User: A lone tryptophan sits among the leucines and phenylalanines of this site on the poly-beta-hydroxybutyrate-responsive repressor from Actinomycetes. I want to understand how swaps in a helical minibinder affect its fit there.

Target: MCGNEVRGMLRPFLLLLIHQRPDHGYELIERLADMGVADVEPGHAYRVLRSMERERLLTSSWVPSDSGPARRRYELTPEGLAELRARMSGLARFGTVLDSFLVLWKEHSELSRR

Starting binder: MEDLSDKEMQEIIQSVLKKFKKVKEILKKGKGSFPLSKEAKKKLVRGLREVKENFGLDELDDIIDEILKN

This is the structural model for those sequences.
Amino acid sequence: MCGNEVRGMLRPFLLLLIHQRPDHGYELIERLADMGVADVEPGHAYRVLRSMERERLLTSSWVPSDSGPARRRYELTPEGLAELRARMSGLARFGTVLDSFLVLWKEHSELSRR
Amino acid sequence: MEDLSDKEMQEIIQSVLKKFKKVKEILKKGKGSFPLSKEAKKKLVRGLREVKENFGLDELDDIIDEILKN
């Protein structure tokens, strides 16, 4: 399964990671993998970041480097933080629906063992 | 809108990822033979559609389709 399976959830994940610590696109992809969002196609992640910047949810700046080309660092705007908080409501509700599925599955499995 | 701490937001994300992975594994192993009642299916599908519409989660279509096949 490729990273397409979590495509709709990348926005809140990236917003949270940037909120916790402003960072570069490459590092954000690594941090996504560390939180369990593996196999994200980098081009997709970059497109999501650029889209959120066009929506003014992020700002970016070039950070100079002594050892290579400047890298783009992202930070949340106040609008980005508001968006993150709104998306958390949806994710919490999604979690509740998933819990309902898992409870029904467990009950069915236990009844089948009778 | 609640003011969630960074830790609380991280916990929500991690919880959802863990549960979503488990649900996908169950659906994959069931191969369309998931024994939910008609009422339970309707409730789950309704909840998933609400979340999809409110939050643009396109991958929920695949889950909804798997539930409806059962």
């Amino acid at each position: 399964m490729c990273g397409n399976e979590v495509r709709g959830m990348l926005r809140p994940f990236l917003l949270l990671l940037i909120h916790q610590r402003p960072d570069h696109g490459y590092e954000l992809i690594e941090r996504l993998a560390d939180m369990g969002v593996a196999d994200v196609e980098p081009g997709h992640a970059y497109r999501v970041l650029r889209s959120m910047e066009r929506e003014r949810l992020l700002t970016s700046s070039w950070v100079p480097s002594d050892s290579g080309p400047a890298r783009r660092r992202y930070e949340l705007t106040p609008e980005g933080l508001a968006e993150l908080r709104a998306r958390m409501s949806g994710l919490a509700r999604f979690g509740t629906v998933l819990d309902s599925f898992l409870v029904l599955w467990k009950e069915h499995s236990e009844l089948s063992r009778r | 809108m609640e003011d969630l701490s960074d830790k609380e937001m991280q916990e929500i994300i991690q919880s959802v990822l863990k549960k979503f992975k488990k649900v996908k594994e169950i659906l994959k192993k069931g191969k369309g033979s998931f024994p939910l009642s008609k009422e339970a299916k309707k409730k789950l599908v309704r909840g998933l559609r609400e979340v999809k519409e409110n939050f643009g989660l396109d991958e929920l279509d695949d889950i909804i389709d798997e539930i409806l096949k059962n």

Reply: Every structure and binding effect here comes from a computer model, with nothing measured. Each design is compared with the template, the best binder so far.

User: What do M9→E and E59→R do together?

Reply: Predicted affinity falls sharply. Binder M9, in the first helix, lies against target L16, L84 and M88; glutamate keeps only M88 and pairs with R85. In the third helix, R59 trades target V6 for a salt bridge to D39 but nears the like-charged R7. Lost hydrophobic contact and repulsion could both contribute.

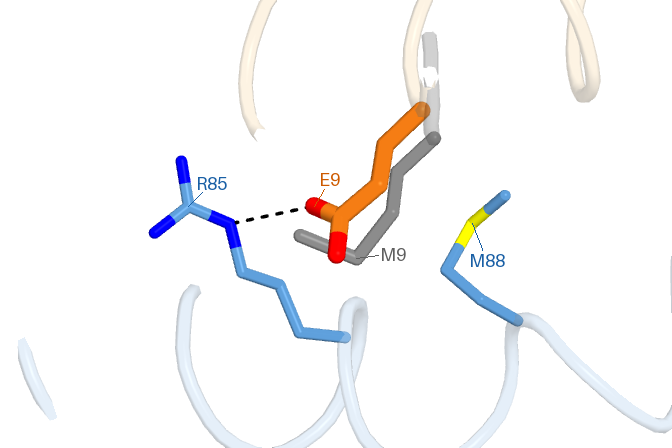
M9→E by target R85 and M88, with the old side chain overlaid in gray, the new one orange and target residues blue. In every panel, a dashed line is a polar contact in that particular model; the text counts only contacts that most of the models share.

User: And L57→I, in a loop?

Reply: Predicted binding holds level, so the template stays. Isoleucine loses target G8 but keeps target M9, which apparently suffices.

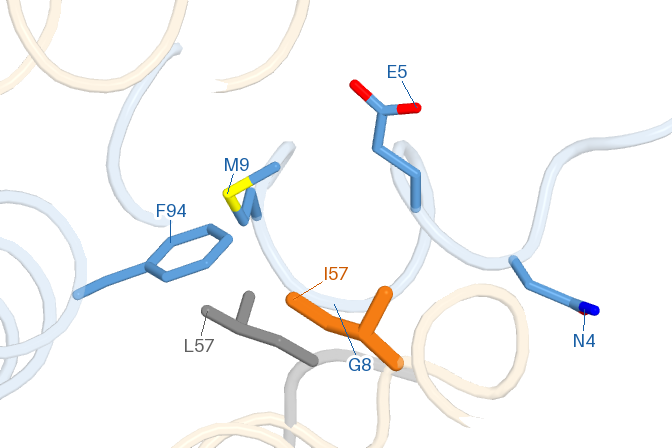
L57→I near target G8, M9 and F94.

User: What about L48→E with E59→S?

Reply: The pair is predicted to diminish binding. In the second helix, E48 only grazes target V97, where leucine rested, and S59 leaves target V6, just brushing E5. Either swap could be responsible.

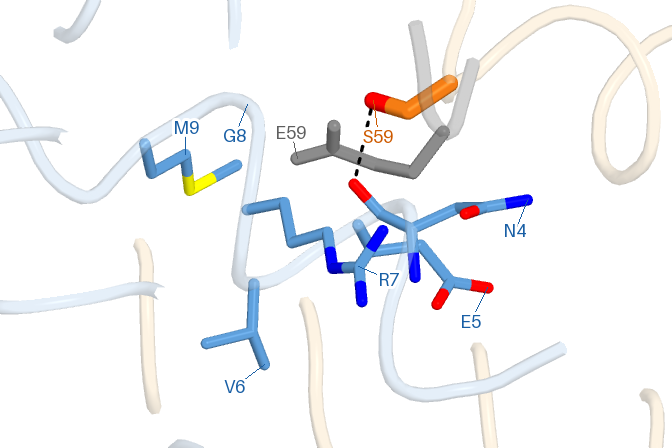
E59→S near target E5, V6 and R7.

User: And L48→S alone?

Reply: Predicted affinity is about unchanged. Serine only skims target F94 and V97, so leucine's contact seems dispensable. The previous loss may instead reflect glutamate's charge or the swap at 59.

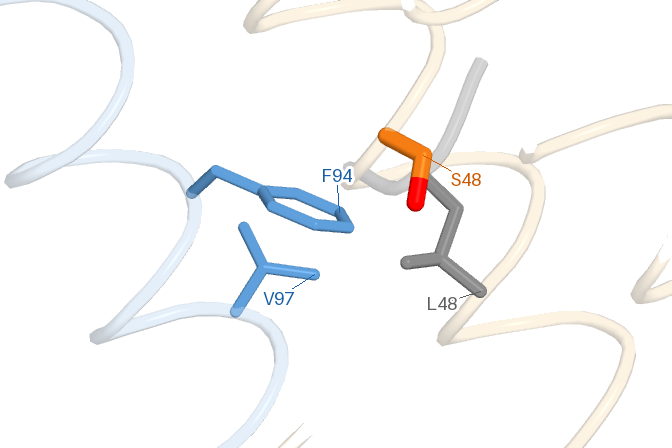
L48→S beside target F94 and V97.

User: How does V23→I fare?

Reply: It is less likely to bind, by the model. Both side chains reach from the first helix to target L98, F101 and L102, while binder F55 loses target R87. The extra carbon may crowd a snug spot, though the contacts don't show it.

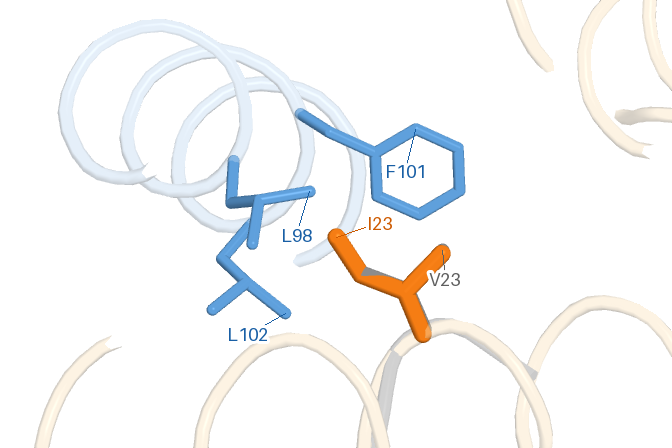
V23→I among target L98, F101 and L102.

User: Suppose E2→L accompanies V23→I?

Reply: Predicted affinity falls here too. Binder E2 has no steady partner, and leucine merely brushes target R85. I23 keeps valine's neighbours, and its earlier result could account for the loss.

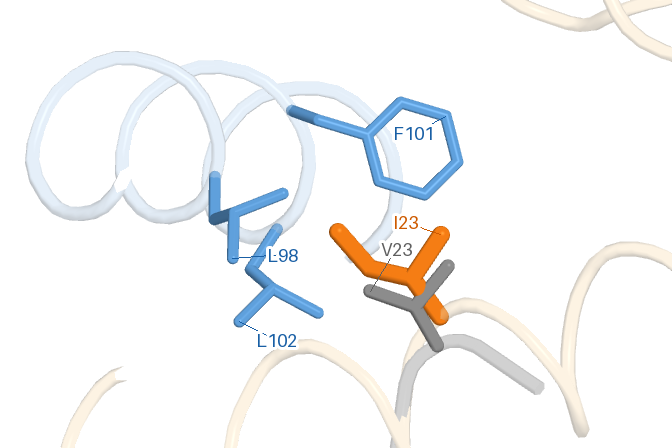
V23→I beside target L98, F101 and L102.

User: What happens with F34→D?

Reply: The model sees little difference in binding. This loop residue gives up target F101 and W105 for a hydrogen bond to H108. Binder L36 and A40 pick up target H108 and F101, respectively, perhaps compensating.

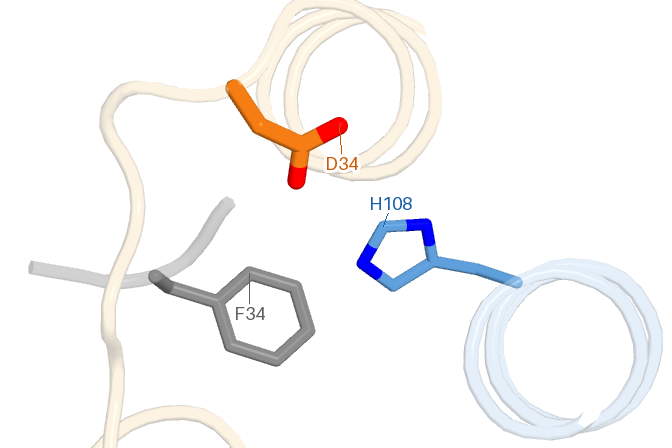
F34→D by target H108, with the old binder overlaid.

User: And K19→I plus E59→Q?

Reply: Predicted affinity falls steeply, and the model cannot place the binder reliably. In the template, first-helix K19 lies along target L98 and L102 and forms a salt bridge with D99, which isoleucine cannot do. That may matter, but E59, beside target V6, changes too.

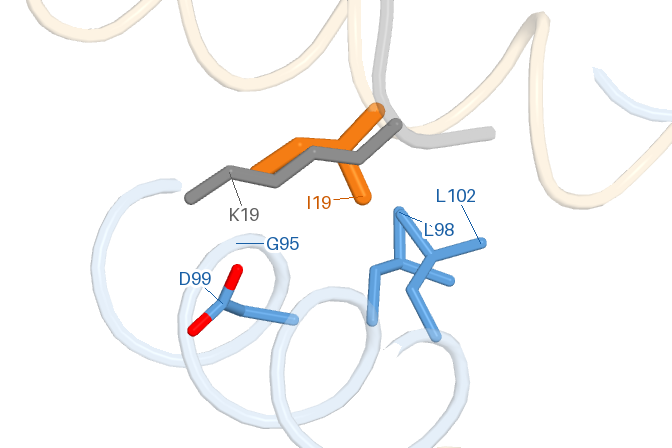
K19→I near target L98, D99 and L102.

User: What of F20→Q with F55→D?

Reply: Together they are predicted to boost binding, and this becomes the template. In the first helix, binder Q20 keeps target F94 but drops M9 and L98. In the second, D55 stays against target G90 and makes a backbone hydrogen bond to R87. An acid plausibly suits this arginine-rich stretch, but neither swap can claim the gain alone.

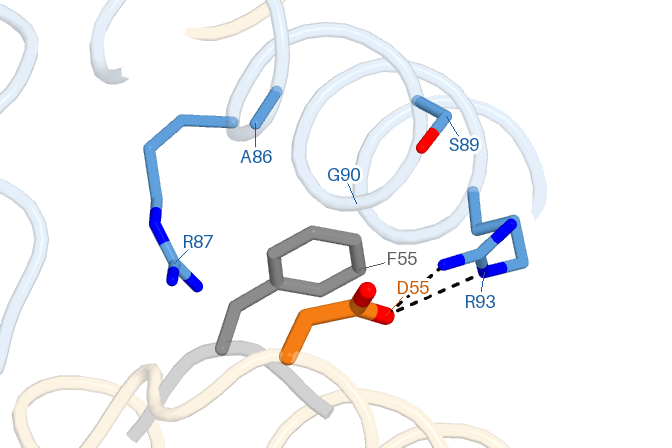
F55→D near target R87, G90 and R93.

User: How about V51→A?

Reply: This design is far less likely to bind, by the model. Second-helix valine nestles against target R93 and F94, whereas alanine hardly reaches R93. It probably leaves a hydrophobic gap.

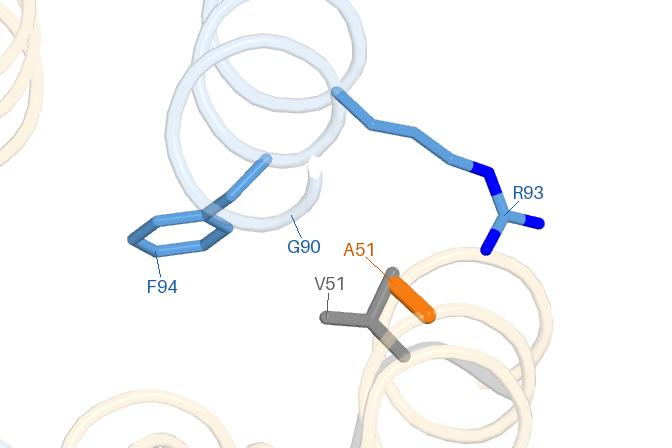
V51→A beside target G90, R93 and F94.

User: And F34→D on this template?

Reply: Predicted affinity again stays level, so phenylalanine remains. Its contacts with target F101, L104, W105 and H108 give way to a hydrogen bond to H108, while binder A40 gains target F101 and L104.

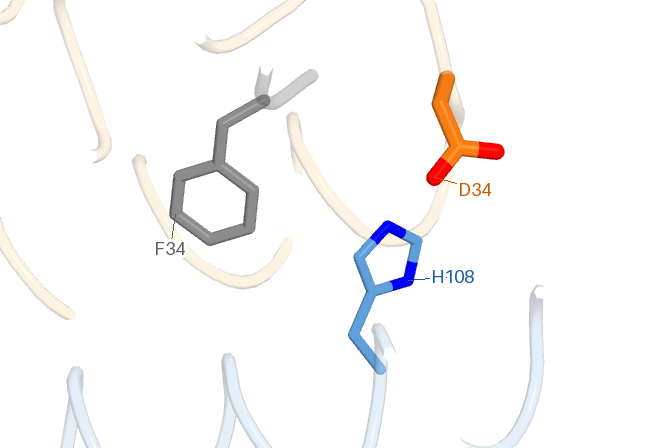
F34→D beside target H108, with the old binder overlaid.

User: What does L27→M do?

Reply: It is predicted to diminish binding. Both residues meet target F101 from the first helix, but binder S33, F34 and L44 lose contacts. Flexible methionine may support the surrounding structure less well.

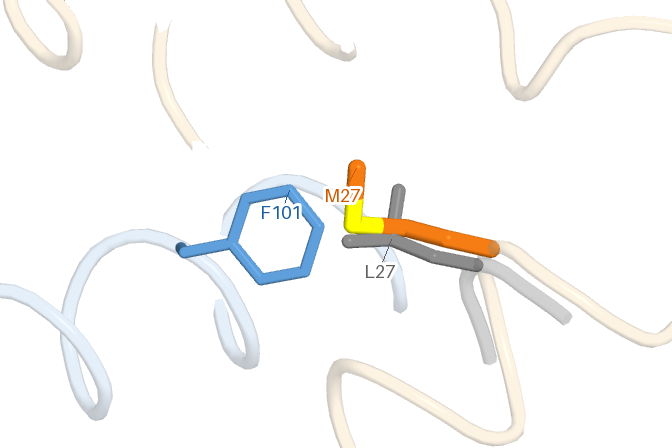
L27→M by target F101.

User: And L4→V, near the binder's start?

Reply: Predicted binding is much the same. Valine keeps target M88, and the lost backbone hydrogen bond to R85 seems to matter little.

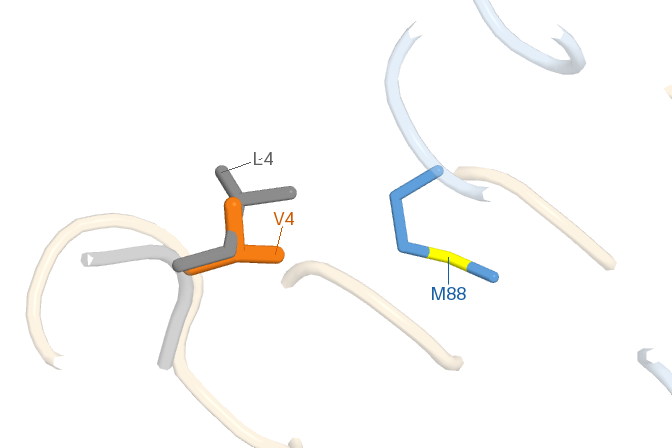
L4→V by target M88.

User: What about Q10→S with F34→L?

Reply: Predicted affinity falls. First-helix S10 preserves the hydrogen bond to target Q20, while L34 retains only W105 of the ring's partners, and binder S33 loses its bond to target H108. Since aspartate is tolerated at 34, losing the ring is an incomplete explanation, and serine may contribute.

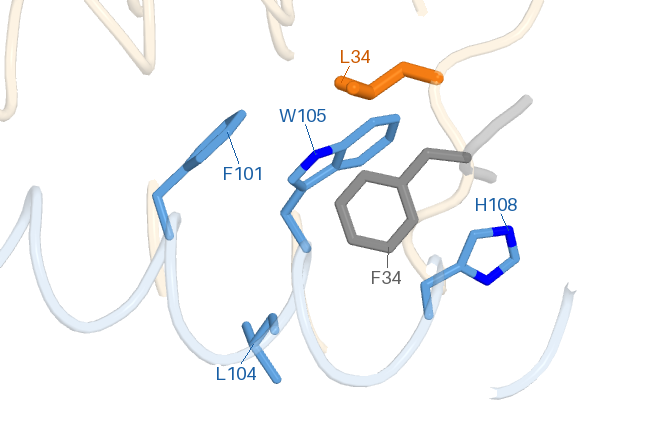
F34→L near target F101, L104, W105 and H108.

User: How does I13→L fare?

Reply: It is more likely to bind, by the model, and becomes the template. Leucine keeps target F13, L16, M88 and L91 and exchanges M35 for P12, while binder Q10 and Q14 take up M35. Branching farther from the backbone may fit this hydrophobic pocket better, and leucine generally suits helices.

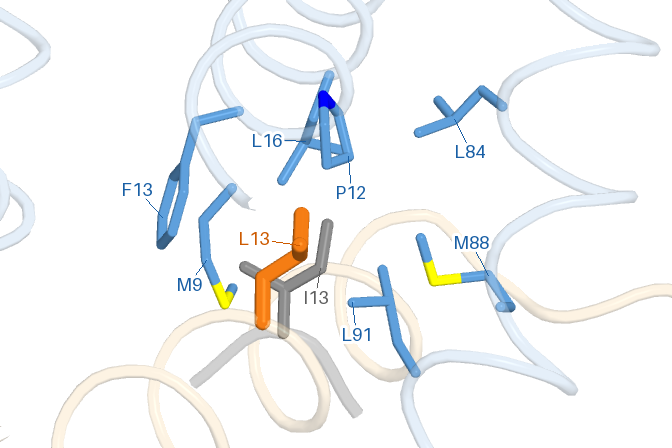
I13→L among target P12, F13, L16, M88 and L91.

User: And I12→L with L36→F?

Reply: The combination is predicted to diminish binding. First-helix L12 keeps target M88 but trades L91 for A92. In the loop, F36 engages target F101, L104 and W105 far more than leucine does, yet binder F34 loses L104 and W105. The rings may compete, though the swaps can't be separated.

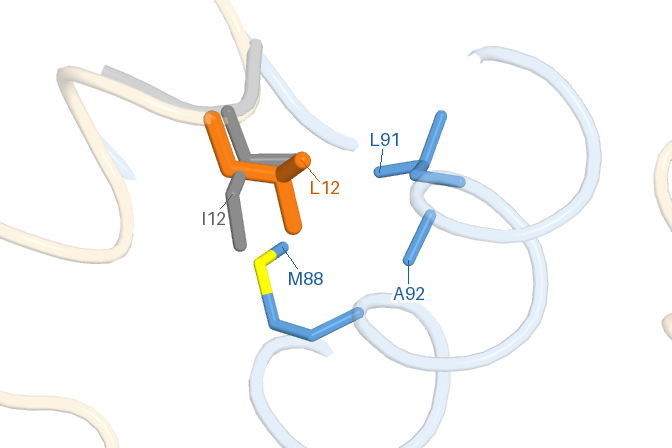
I12→L beside target M88, L91 and A92.

User: What do S33→T and F34→I do?

Reply: Predicted affinity falls a long way. At the first helix's end, T33 loses serine's backbone hydrogen bond to target H108, and I34 touches only H108, leaving F101, L104 and W105. Adjacent residues branching near the backbone may distort this turn.

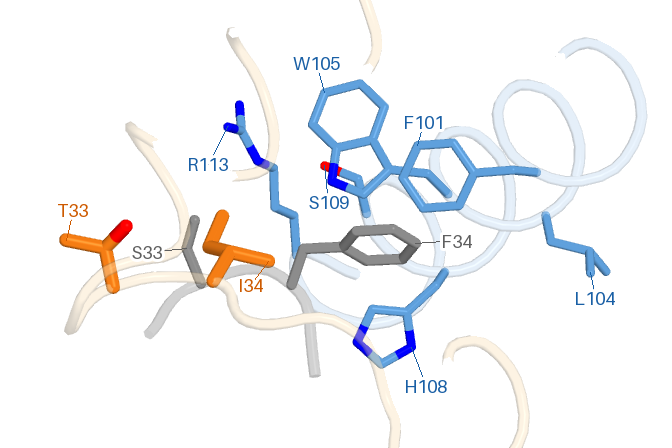
S33→T and F34→I near target F101, L104, W105 and H108.

User: Which design comes out best overall?

Reply: The one carrying I13→L, F20→Q and F55→D, which has a confidently modelled interface and is predicted to bind better than the starting binder.

Final binder: MEDLSDKEMQEILQSVLKKQKKVKEILKKGKGSFPLSKEAKKKLVRGLREVKENDGLDELDDIIDEILKN

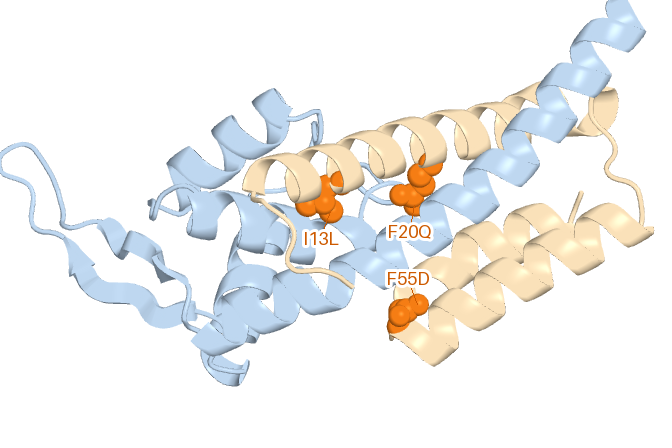
The final complex, with the target pale blue, the binder pale orange and changed side chains as orange spheres.

User: So what does this target want from a binder?

Reply: The predictions favor a hydrophobic first-helix face: leucine at 13 in the pocket around target F13, L16 and M88, and valine at 23 and leucine at 27 against target F101. From the second helix, V51 should cover target R93 and F94. Glutamine at 20 and aspartate at 55 are favored as a pair, with D55 forming a salt bridge to target R93 in the final model.

Binder M9, K19 and E59 are sensible to keep, though that evidence comes only from paired swaps. There is latitude for valine at 4, aspartate at 34, serine at 48 and isoleucine at 57. The predictions argue against alanine at 51, isoleucine at 23, methionine at 27, and threonine at 33 combined with isoleucine at 34.